Interviewer: The target is a periplasmic heavy metal sensor from Cytophagales: MKKSFIILALVSLSAASAHAQVPAPTAAMQAAVSSQTQRLTQELGLSADQQTRLRKVLLLTRQHMDADRAAHQGDPAGLQTAMAFDRAKSDELIRGVLTPAQYVRYQQNKAARIGQLHTVAH

The starting antibody Fv, numbered sequentially along each chain, is: VH: QVQLVQSGAEVKKPGASVKVSCKAFGYTSDEISDHWVRQAPGQGLEWVGWIIDLFDMTNYAQKFQGRVTMTRDTSISTAYMELSRLRSDDTAVYYCARAEIMRSAFDIWGQGTMVTVSS VL: DIQMTQSPSSVSASVGDRVTIACRASESILRPLNWYQQRPGKAPQLLIYAASNLHSGVPSRFSGSGSGTDFTLTINSLQPEDFATYYCQQVKRSNWTFGGGTKLEIK

Computed backbone of the complex, before any changes:
């Protein structure tokens, strides 16, 4: 299962899929995801299984957001649209990790923390 | 070449269950979602749900909630959809399709499996 | 659920014609809208993703446009292989929905 990032990076260099240009995760991304997961664990009371699944979602989200930034240099309107889609998809996946009660609290905390993670949708 | 191959046609009576398989060949990414879409004779396309093995998650259309179960067997690269308590209006071709998780564009489709529900 | 309304439900056209097919969402979806082609007896095939991006291998006579609620698929200079049914699909959120389809028939 962990091979996905290597396989995805190889696929993203391929001409076979017009959607798949996702850079490999960086150490900085992994550190940011670890920090974000720790904070959400404390705020929401996440189980170990939820933490594992959340880290995967957050990491994939950051990889796609970086790919969108690279693809939309000089195209701010296109970037804003791509980032809005990435954030909406990430939120759908996060909702799938959390219980309904945790998700309500997650949304409330996110609204109160305007700007905390300006560069990353959840 | 990436290819999805589905199990053969099924004829079922009302109240029975059906389990359709979808085996992937040549596809090696695990950052994919498997989708099921059905099409009643002469009708349009209807999304049934998805499974994402990477996150151990499923999502079913409200219409099918409680009657559909989607699973995967990663060791044989096969996805399954099981639909229970069949009714005559479940008669349709059932397609599997794949998308990259974050893009949701169904770029690879199986050939379809006809499920006929009749008394 | 977001409802997708396609129009027309069918259209007759000749080889070489230009055809435009419309798709309207019941609420704004920005750009996560896909288009599929389905030939009789075959599985659907992806034509366009994110409203305007041609899928790999799709001829340039196909184009998509729109954002928000109103989207179009345009086929310039129809070829015999283009006579099929076309579906739009929203992928903004769960319970992803297809339009009712547009059947393109030879005149």
């Amino acid at each position: 299962m962990k091979k996905s990032f290597i396989i995805l990076a190889l696929v993203s260099l391929s001409a076979a899929s017009a959607h798949a240009q996702v850079p490999a995760p960086t150490a900085a991304m992994q550190a940011a995801v670890s920090s974000q997961t720790q904070r959400l664990t404390q705020e929401l009371g996440l189980s170990a299984d939820q933490q594992t699944r959340l880290r995967k979602v957050l990491l994939l989200t950051r990889q796609h957001m970086d790919a969108d930034r690279a693809a939309h240099q000089g195209d701010p309107a296109g970037l804003q649209t791509a980032m809005a889609f990435d954030r909406a998809k990430s939120d759908e996946l996060i909702r799938g990790v959390l219980t309904p009660a945790q998700y309500v609290r997650y949304q409330q905390n996110k609204a109160a923390r305007i700007g905390q993670l300006h560069t990353v949708a959840h | 070449q990436v290819q999805l191959v589905q199990s053969g046609a099924e004829v079922k009576k009302p109240g029975a269950s059906v389990k359709v398989s979808c085996k992937a060949f040549g596809y090696t990414s695990d950052e994919i979602s498997d989708h099921w879409v059905r099409q009643a004779p002469g009708q349009g396309l209807e999304w049934v749900g998805w499974i994402i093995d990477l996150f151990d998650m499923t999502n079913y259309a409200q219409k099918f909630q409680g009657r559909v179960t989607m699973t995967r067997d990663t060791s044989i690269s096969t996805a399954y959809m099981e639909l229970s308590r069949l009714r005559s209006d479940d008669t349709a071709v059932y397609y599997c399709a794949r998308a990259e998780i974050m893009r949701s564009a169904f770029d690879i489709w199986g050939q379809g499996t006809m499920v006929t529900v009749s008394s | 659920d977001i409802q997708m309304t396609q129009s027309p439900s069918s259209v007759s056209a000749s080889v070489g014609d230009r055809v435009t097919i419309a798709c309207r969402a019941s609420e704004s979806i920005l750009r996560p809208l896909n288009w599929y082609q389905q030939r009789p007896g075959k599985a659907p095939q992806l034509l366009i993703y994110a409203a305007s991006n041609l899928h790999s291998g799709v001829p340039s006579r196909f184009s998509g446009s729109g954002s928000g609620t109103d989207f179009t698929l345009t086929i310039n200079s129809l070829q015999p292989e283009d006579f099929a049914t076309y579906y739009c699909q929203q992928v903004k959120r769960s319970n992803w929905t297809f339009g009712g389809g547009t059947k393109l028939e030879i005149k």

Designer: The structures and binding effects, however plausible, are predictions rather than measurements.

Interviewer: Heavy R103 touches target H19, hydrogen-bonds to H64 and forms salt bridges with D68 and D86. Light S94 hydrogen-bonds to target E92. Do heavy R103K and light S94T make a better or a worse binder?

Designer: A better one, as predicted, and it becomes the running best. Heavy K103 only grazes target F85, while light T94 keeps its bonds. The pose shifts, pairing heavy D56 with target R53 and light W96 with target E92, which may outweigh the lost salt bridges.

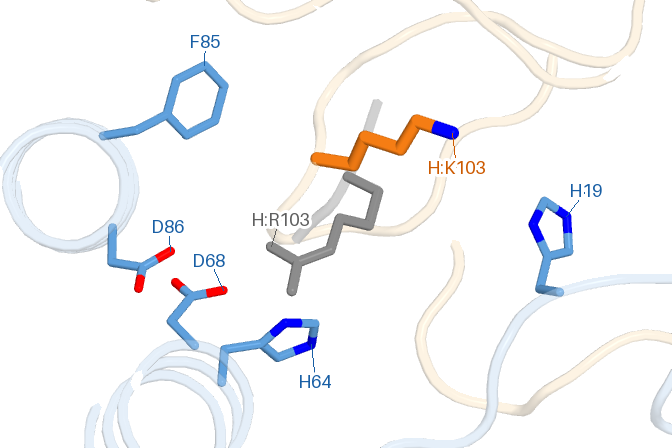
Heavy R103K, old side chain gray and new orange, with target H64, D68, F85 and D86 in blue. These views use one predicted model apiece and draw its polar contacts as dashes; only those that persist from model to model count as bonds in the text.

Interviewer: Heavy S29 has no steady contact, and light R31 rests on target T81. What do heavy S29F and light R31T do to the interaction?

Designer: They loosen it in the model. Heavy F29 reaches target H19, but light T31 only brushes T81, and heavy F55 and D56 lose their bonds to target R53. The added ring may disturb the fit.

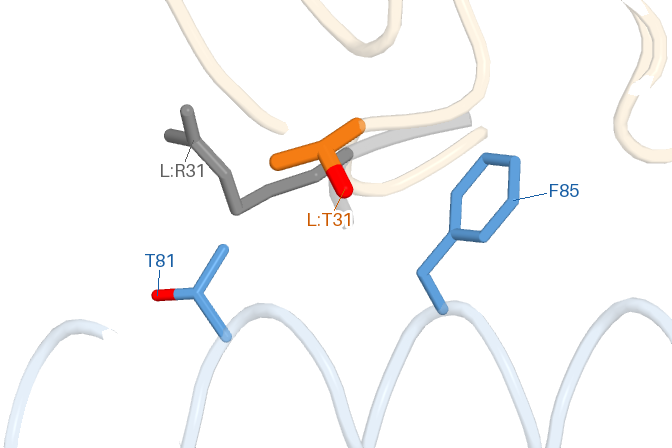
Light R31T with target T81 and F85.

Interviewer: Heavy I52 just reaches target L93. How does heavy I52W look for binding, with S29T at that free heavy position?

Designer: Very poor; predicted binding deteriorates sharply. No reliable pose emerges, so contacts cannot explain it, though tryptophan may be too bulky there.

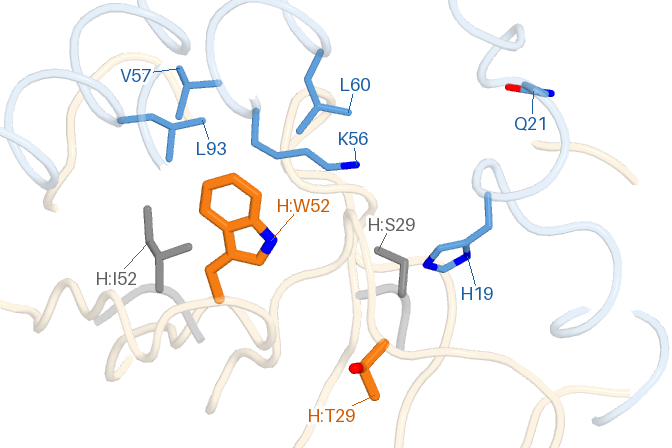
Heavy I52W and S29T with target H19, V57, L60 and L93.

Interviewer: Heavy K103 grazes target F85, and light K92 grazes target A88 and E92. Is the binder better or worse with heavy K103Y and light K92V?

Designer: Far worse, by prediction. Heavy Y103 lies against target H64, and light V92 has no steady partner. The pose moves, losing contacts with target R53, K56 and L60, perhaps to accommodate the rigid ring.

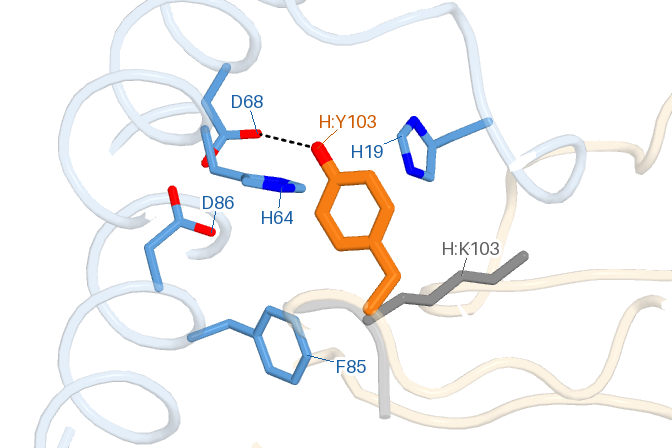
Heavy K103Y with target H64, F85 and D86.

Interviewer: Heavy Y27 brushes target A18. Heavy F55 sits against target K56, V57, L60 and L93, with a backbone hydrogen bond to R53. What do heavy Y27W and F55W do to the interaction?

Designer: They are predicted to loosen it greatly. In a shifted pose, heavy W27 meets target H19, and heavy W55 lies on target R53 and V97 instead. The larger ring probably fits phenylalanine's hydrophobic patch badly.

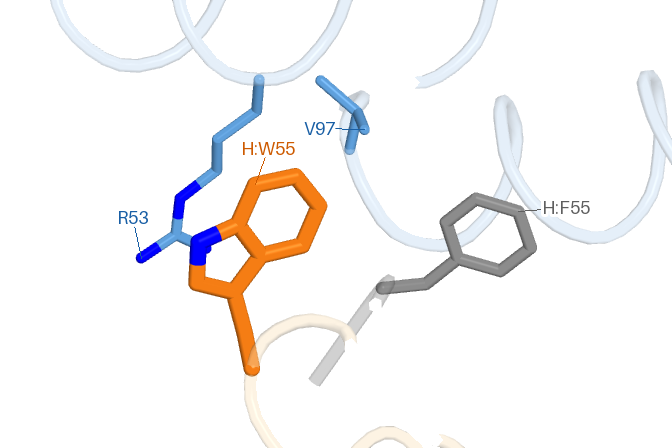
Heavy F55W with target R53 and V97, the old binder laid onto the new pose.

Interviewer: Heavy L54's backbone hydrogen-bonds to target K56, and light R93 sits near the similarly charged target R95. How do heavy L54G and light R93G look?

Designer: Very poor; computed binding falls steeply, with no trustworthy pose to inspect. Glycines may leave both loops too flexible.

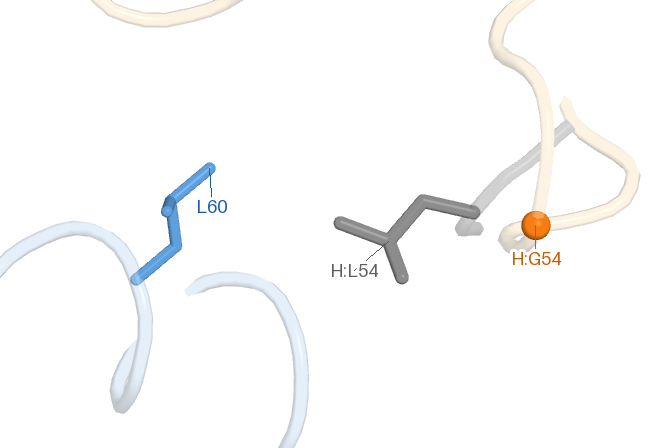
Heavy L54G with target L60, the variant laid onto the earlier pose.

Interviewer: Heavy T28 has no steady partner, while heavy D107 hydrogen-bonds to target H19. Do heavy T28V and D107L give a better or a worse binder?

Designer: A worse one in the model. Heavy L107 touches target A16, the pose shifts, and bonds to target R53 and E92 disappear. Leucine's side chain cannot hydrogen-bond, which may let the binder slip.

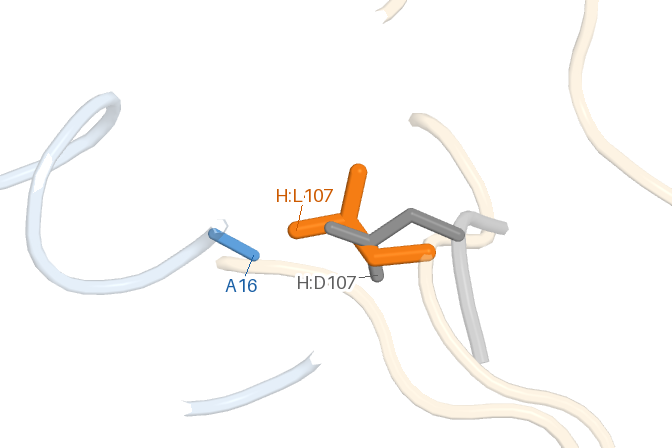
Heavy D107L with target A16, the old binder laid onto the new pose.

Interviewer: Heavy E100 hydrogen-bonds to target H19 and the A20 backbone, and light R93 still neighbours target R95. What do heavy E100D and light R93K do to the interaction?

Designer: They loosen the predicted interaction severely. Without a dependable pose the cause is unclear, but preserving charge does not guarantee that a substitution is tolerated.

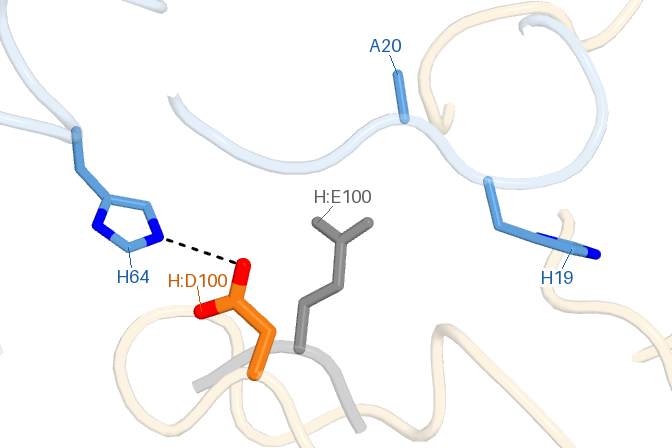
Heavy E100D with target H19, A20 and H64.

Interviewer: Heavy M102 nestles among target L60, T61, H64, D86 and K89, and light T94 hydrogen-bonds to target E92. How do heavy M102L and light T94R look for binding?

Designer: Very poor; modelled binding is far weaker. Heavy L102 loses target L60 and D86, and light R94 hardly reaches E92. Branched leucine may fit less well than flexible methionine, and arginine seems too long to keep threonine's bonds.

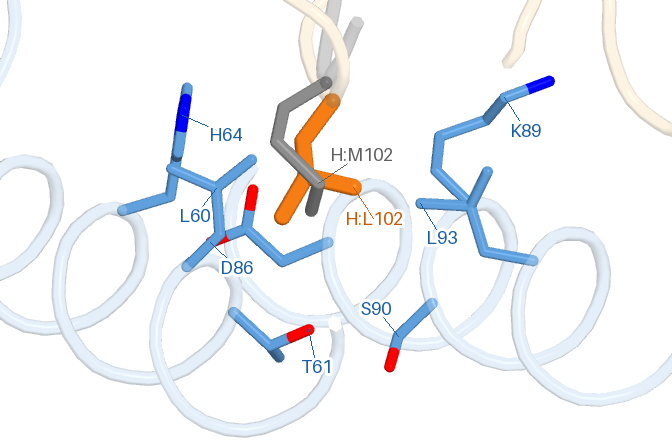
Heavy M102L with target L60, T61, H64, D86 and K89.

Interviewer: Heavy I108, like heavy E100, touches target H19. Is the variant with heavy E100R and I108L better or worse?

Designer: Neither; predicted binding stays comparable, and the running best stands. Heavy R100 only skims target H19 and A20, and heavy L108 has no steady contact. That suggests the old contacts here are dispensable.

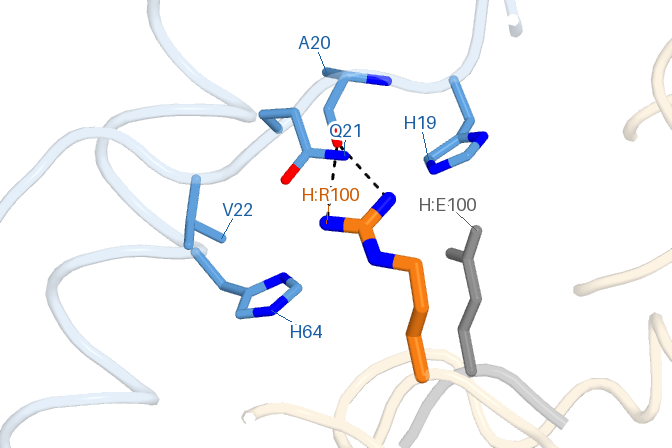
Heavy E100R with target H19 and A20.

Interviewer: Light A50 rests on target F85, and light K92 brushes target A88 and E92. What do light A50W and K92T do to the interaction?

Designer: They are expected to loosen it. Light W50 covers target T81 and F85, but light T92 has no steady contact, and heavy F55 and D56 lose their bonds to target R53. Extra bulk on one side may pull the other away.

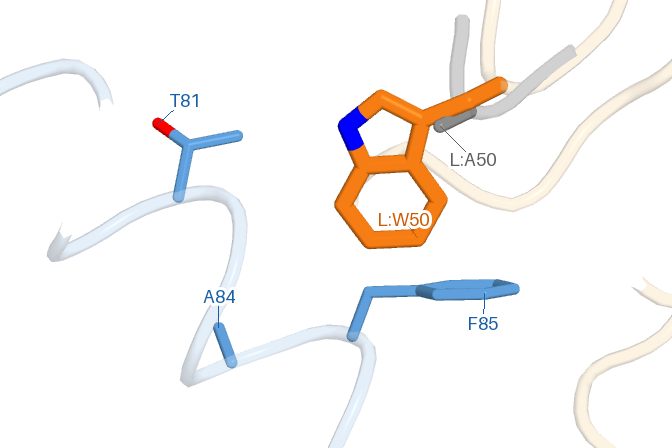
Light A50W with target T81, A84 and F85.

Interviewer: Heavy M57 lies against target R53, G96 and V97, and light P32 against target F85. How do heavy M57L and light P32L look?

Designer: Promising: predicted binding improves, and both join the running best. Heavy L57 keeps the same partners, while light L32 spans target F85, A88 and K89. That wider nonpolar contact along the helix is a plausible reason, though neither substitution is tested alone.

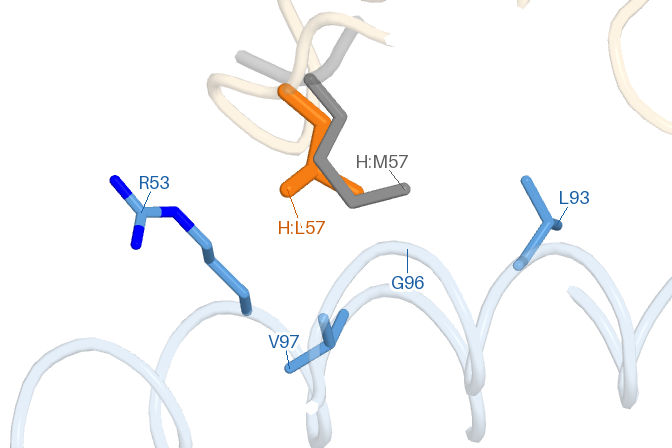
Heavy M57L with target R53, G96 and V97.

Interviewer: Light R31 now only skims target T81 and F85, and light N95 has no steady contact. Do light R31T and N95P make a better or a worse binder?

Designer: A better one, by prediction, so both are kept. Their own contacts hardly change, but heavy W50 gains target E92 and L93, and light L30 gains target A84. Proline may steady its loop. Light R31T also appeared in a worse variant, so its partner substitution or the background probably matters.

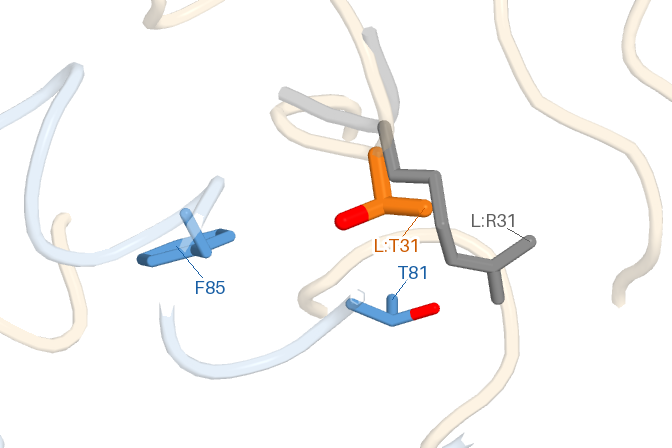
Light R31T with target T81 and F85.

Interviewer: Heavy L57 touches target G96 and V97, and heavy I101 touches target L60 and L93. What do heavy L57N and I101T do to the interaction?

Designer: They loosen the modelled interaction. Heavy T101 keeps its partners, but heavy N57 merely grazes target G96. Polar side chains probably suit these hydrophobic surfaces less well.

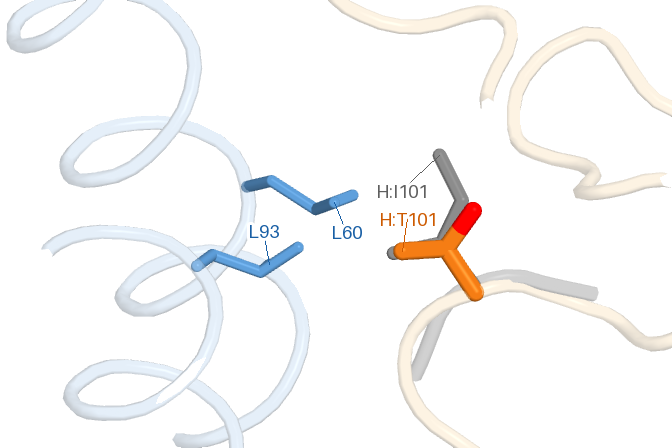
Heavy I101T with target L60 and L93.

Interviewer: Heavy E31 leans on target L60, and heavy F55 on target K56, V57, L60 and L93. How do heavy E31D and F55L look for binding?

Designer: Unremarkable, with predicted binding about unchanged, so neither is kept. Heavy D31 scarcely reaches target L60. Heavy L55 retains target K56, V57 and L93 and adds a backbone bond to R53, suggesting that an aromatic ring is not essential.

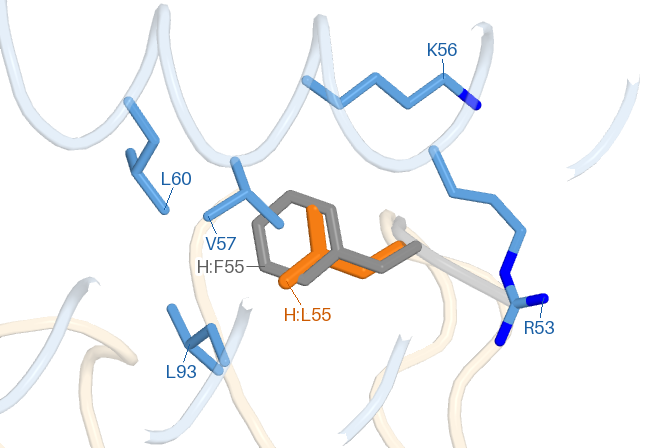
Heavy F55L with target R53, K56, V57, L60 and L93.

Interviewer: Which design is best overall?

Designer: The one carrying heavy M57L and R103K with light R31T, P32L, S94T and N95P. It has a confidently modelled interface and is predicted to bind far better than the start: VH: QVQLVQSGAEVKKPGASVKVSCKAFGYTSDEISDHWVRQAPGQGLEWVGWIIDLFDLTNYAQKFQGRVTMTRDTSISTAYMELSRLRSDDTAVYYCARAEIMKSAFDIWGQGTMVTVSS VL: DIQMTQSPSSVSASVGDRVTIACRASESILTLLNWYQQRPGKAPQLLIYAASNLHSGVPSRFSGSGSGTDFTLTINSLQPEDFATYYCQQVKRTPWTFGGGTKLEIK

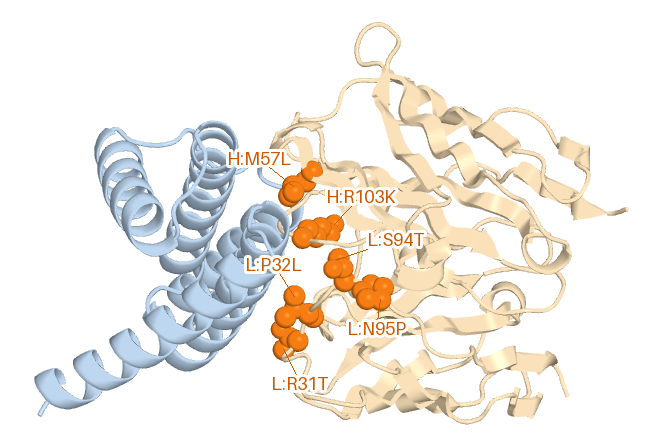
The whole complex, target pale blue and binder pale orange, with side chains changed from the start as orange spheres.

Interviewer: What does this target want from a binder?

Designer: The predictions favor well-fitted hydrophobic side chains against its helices. On the heavy chain, that means phenylalanine or leucine at 55 and isoleucine at 101 around target L60 and L93, leucine at 57 on target G96 and V97, and methionine at 102 between target L60 and K89. On the light chain, they favor leucine at 32 and a small residue at 50 beside target F85. Hydrogen bonds complete the site, from light T94 and W96 to target E92, light T94 to target R95, and heavy S104 to target K89.

They disfavor tryptophan at heavy 52, heavy 55 or light 50, tyrosine at heavy 103, leucine at heavy 102 or 107, arginine at light 94, glycines in the contact loops, and polar residues at heavy 57 and 101. Because the substitutions come in pairs, each single-position preference remains an inference.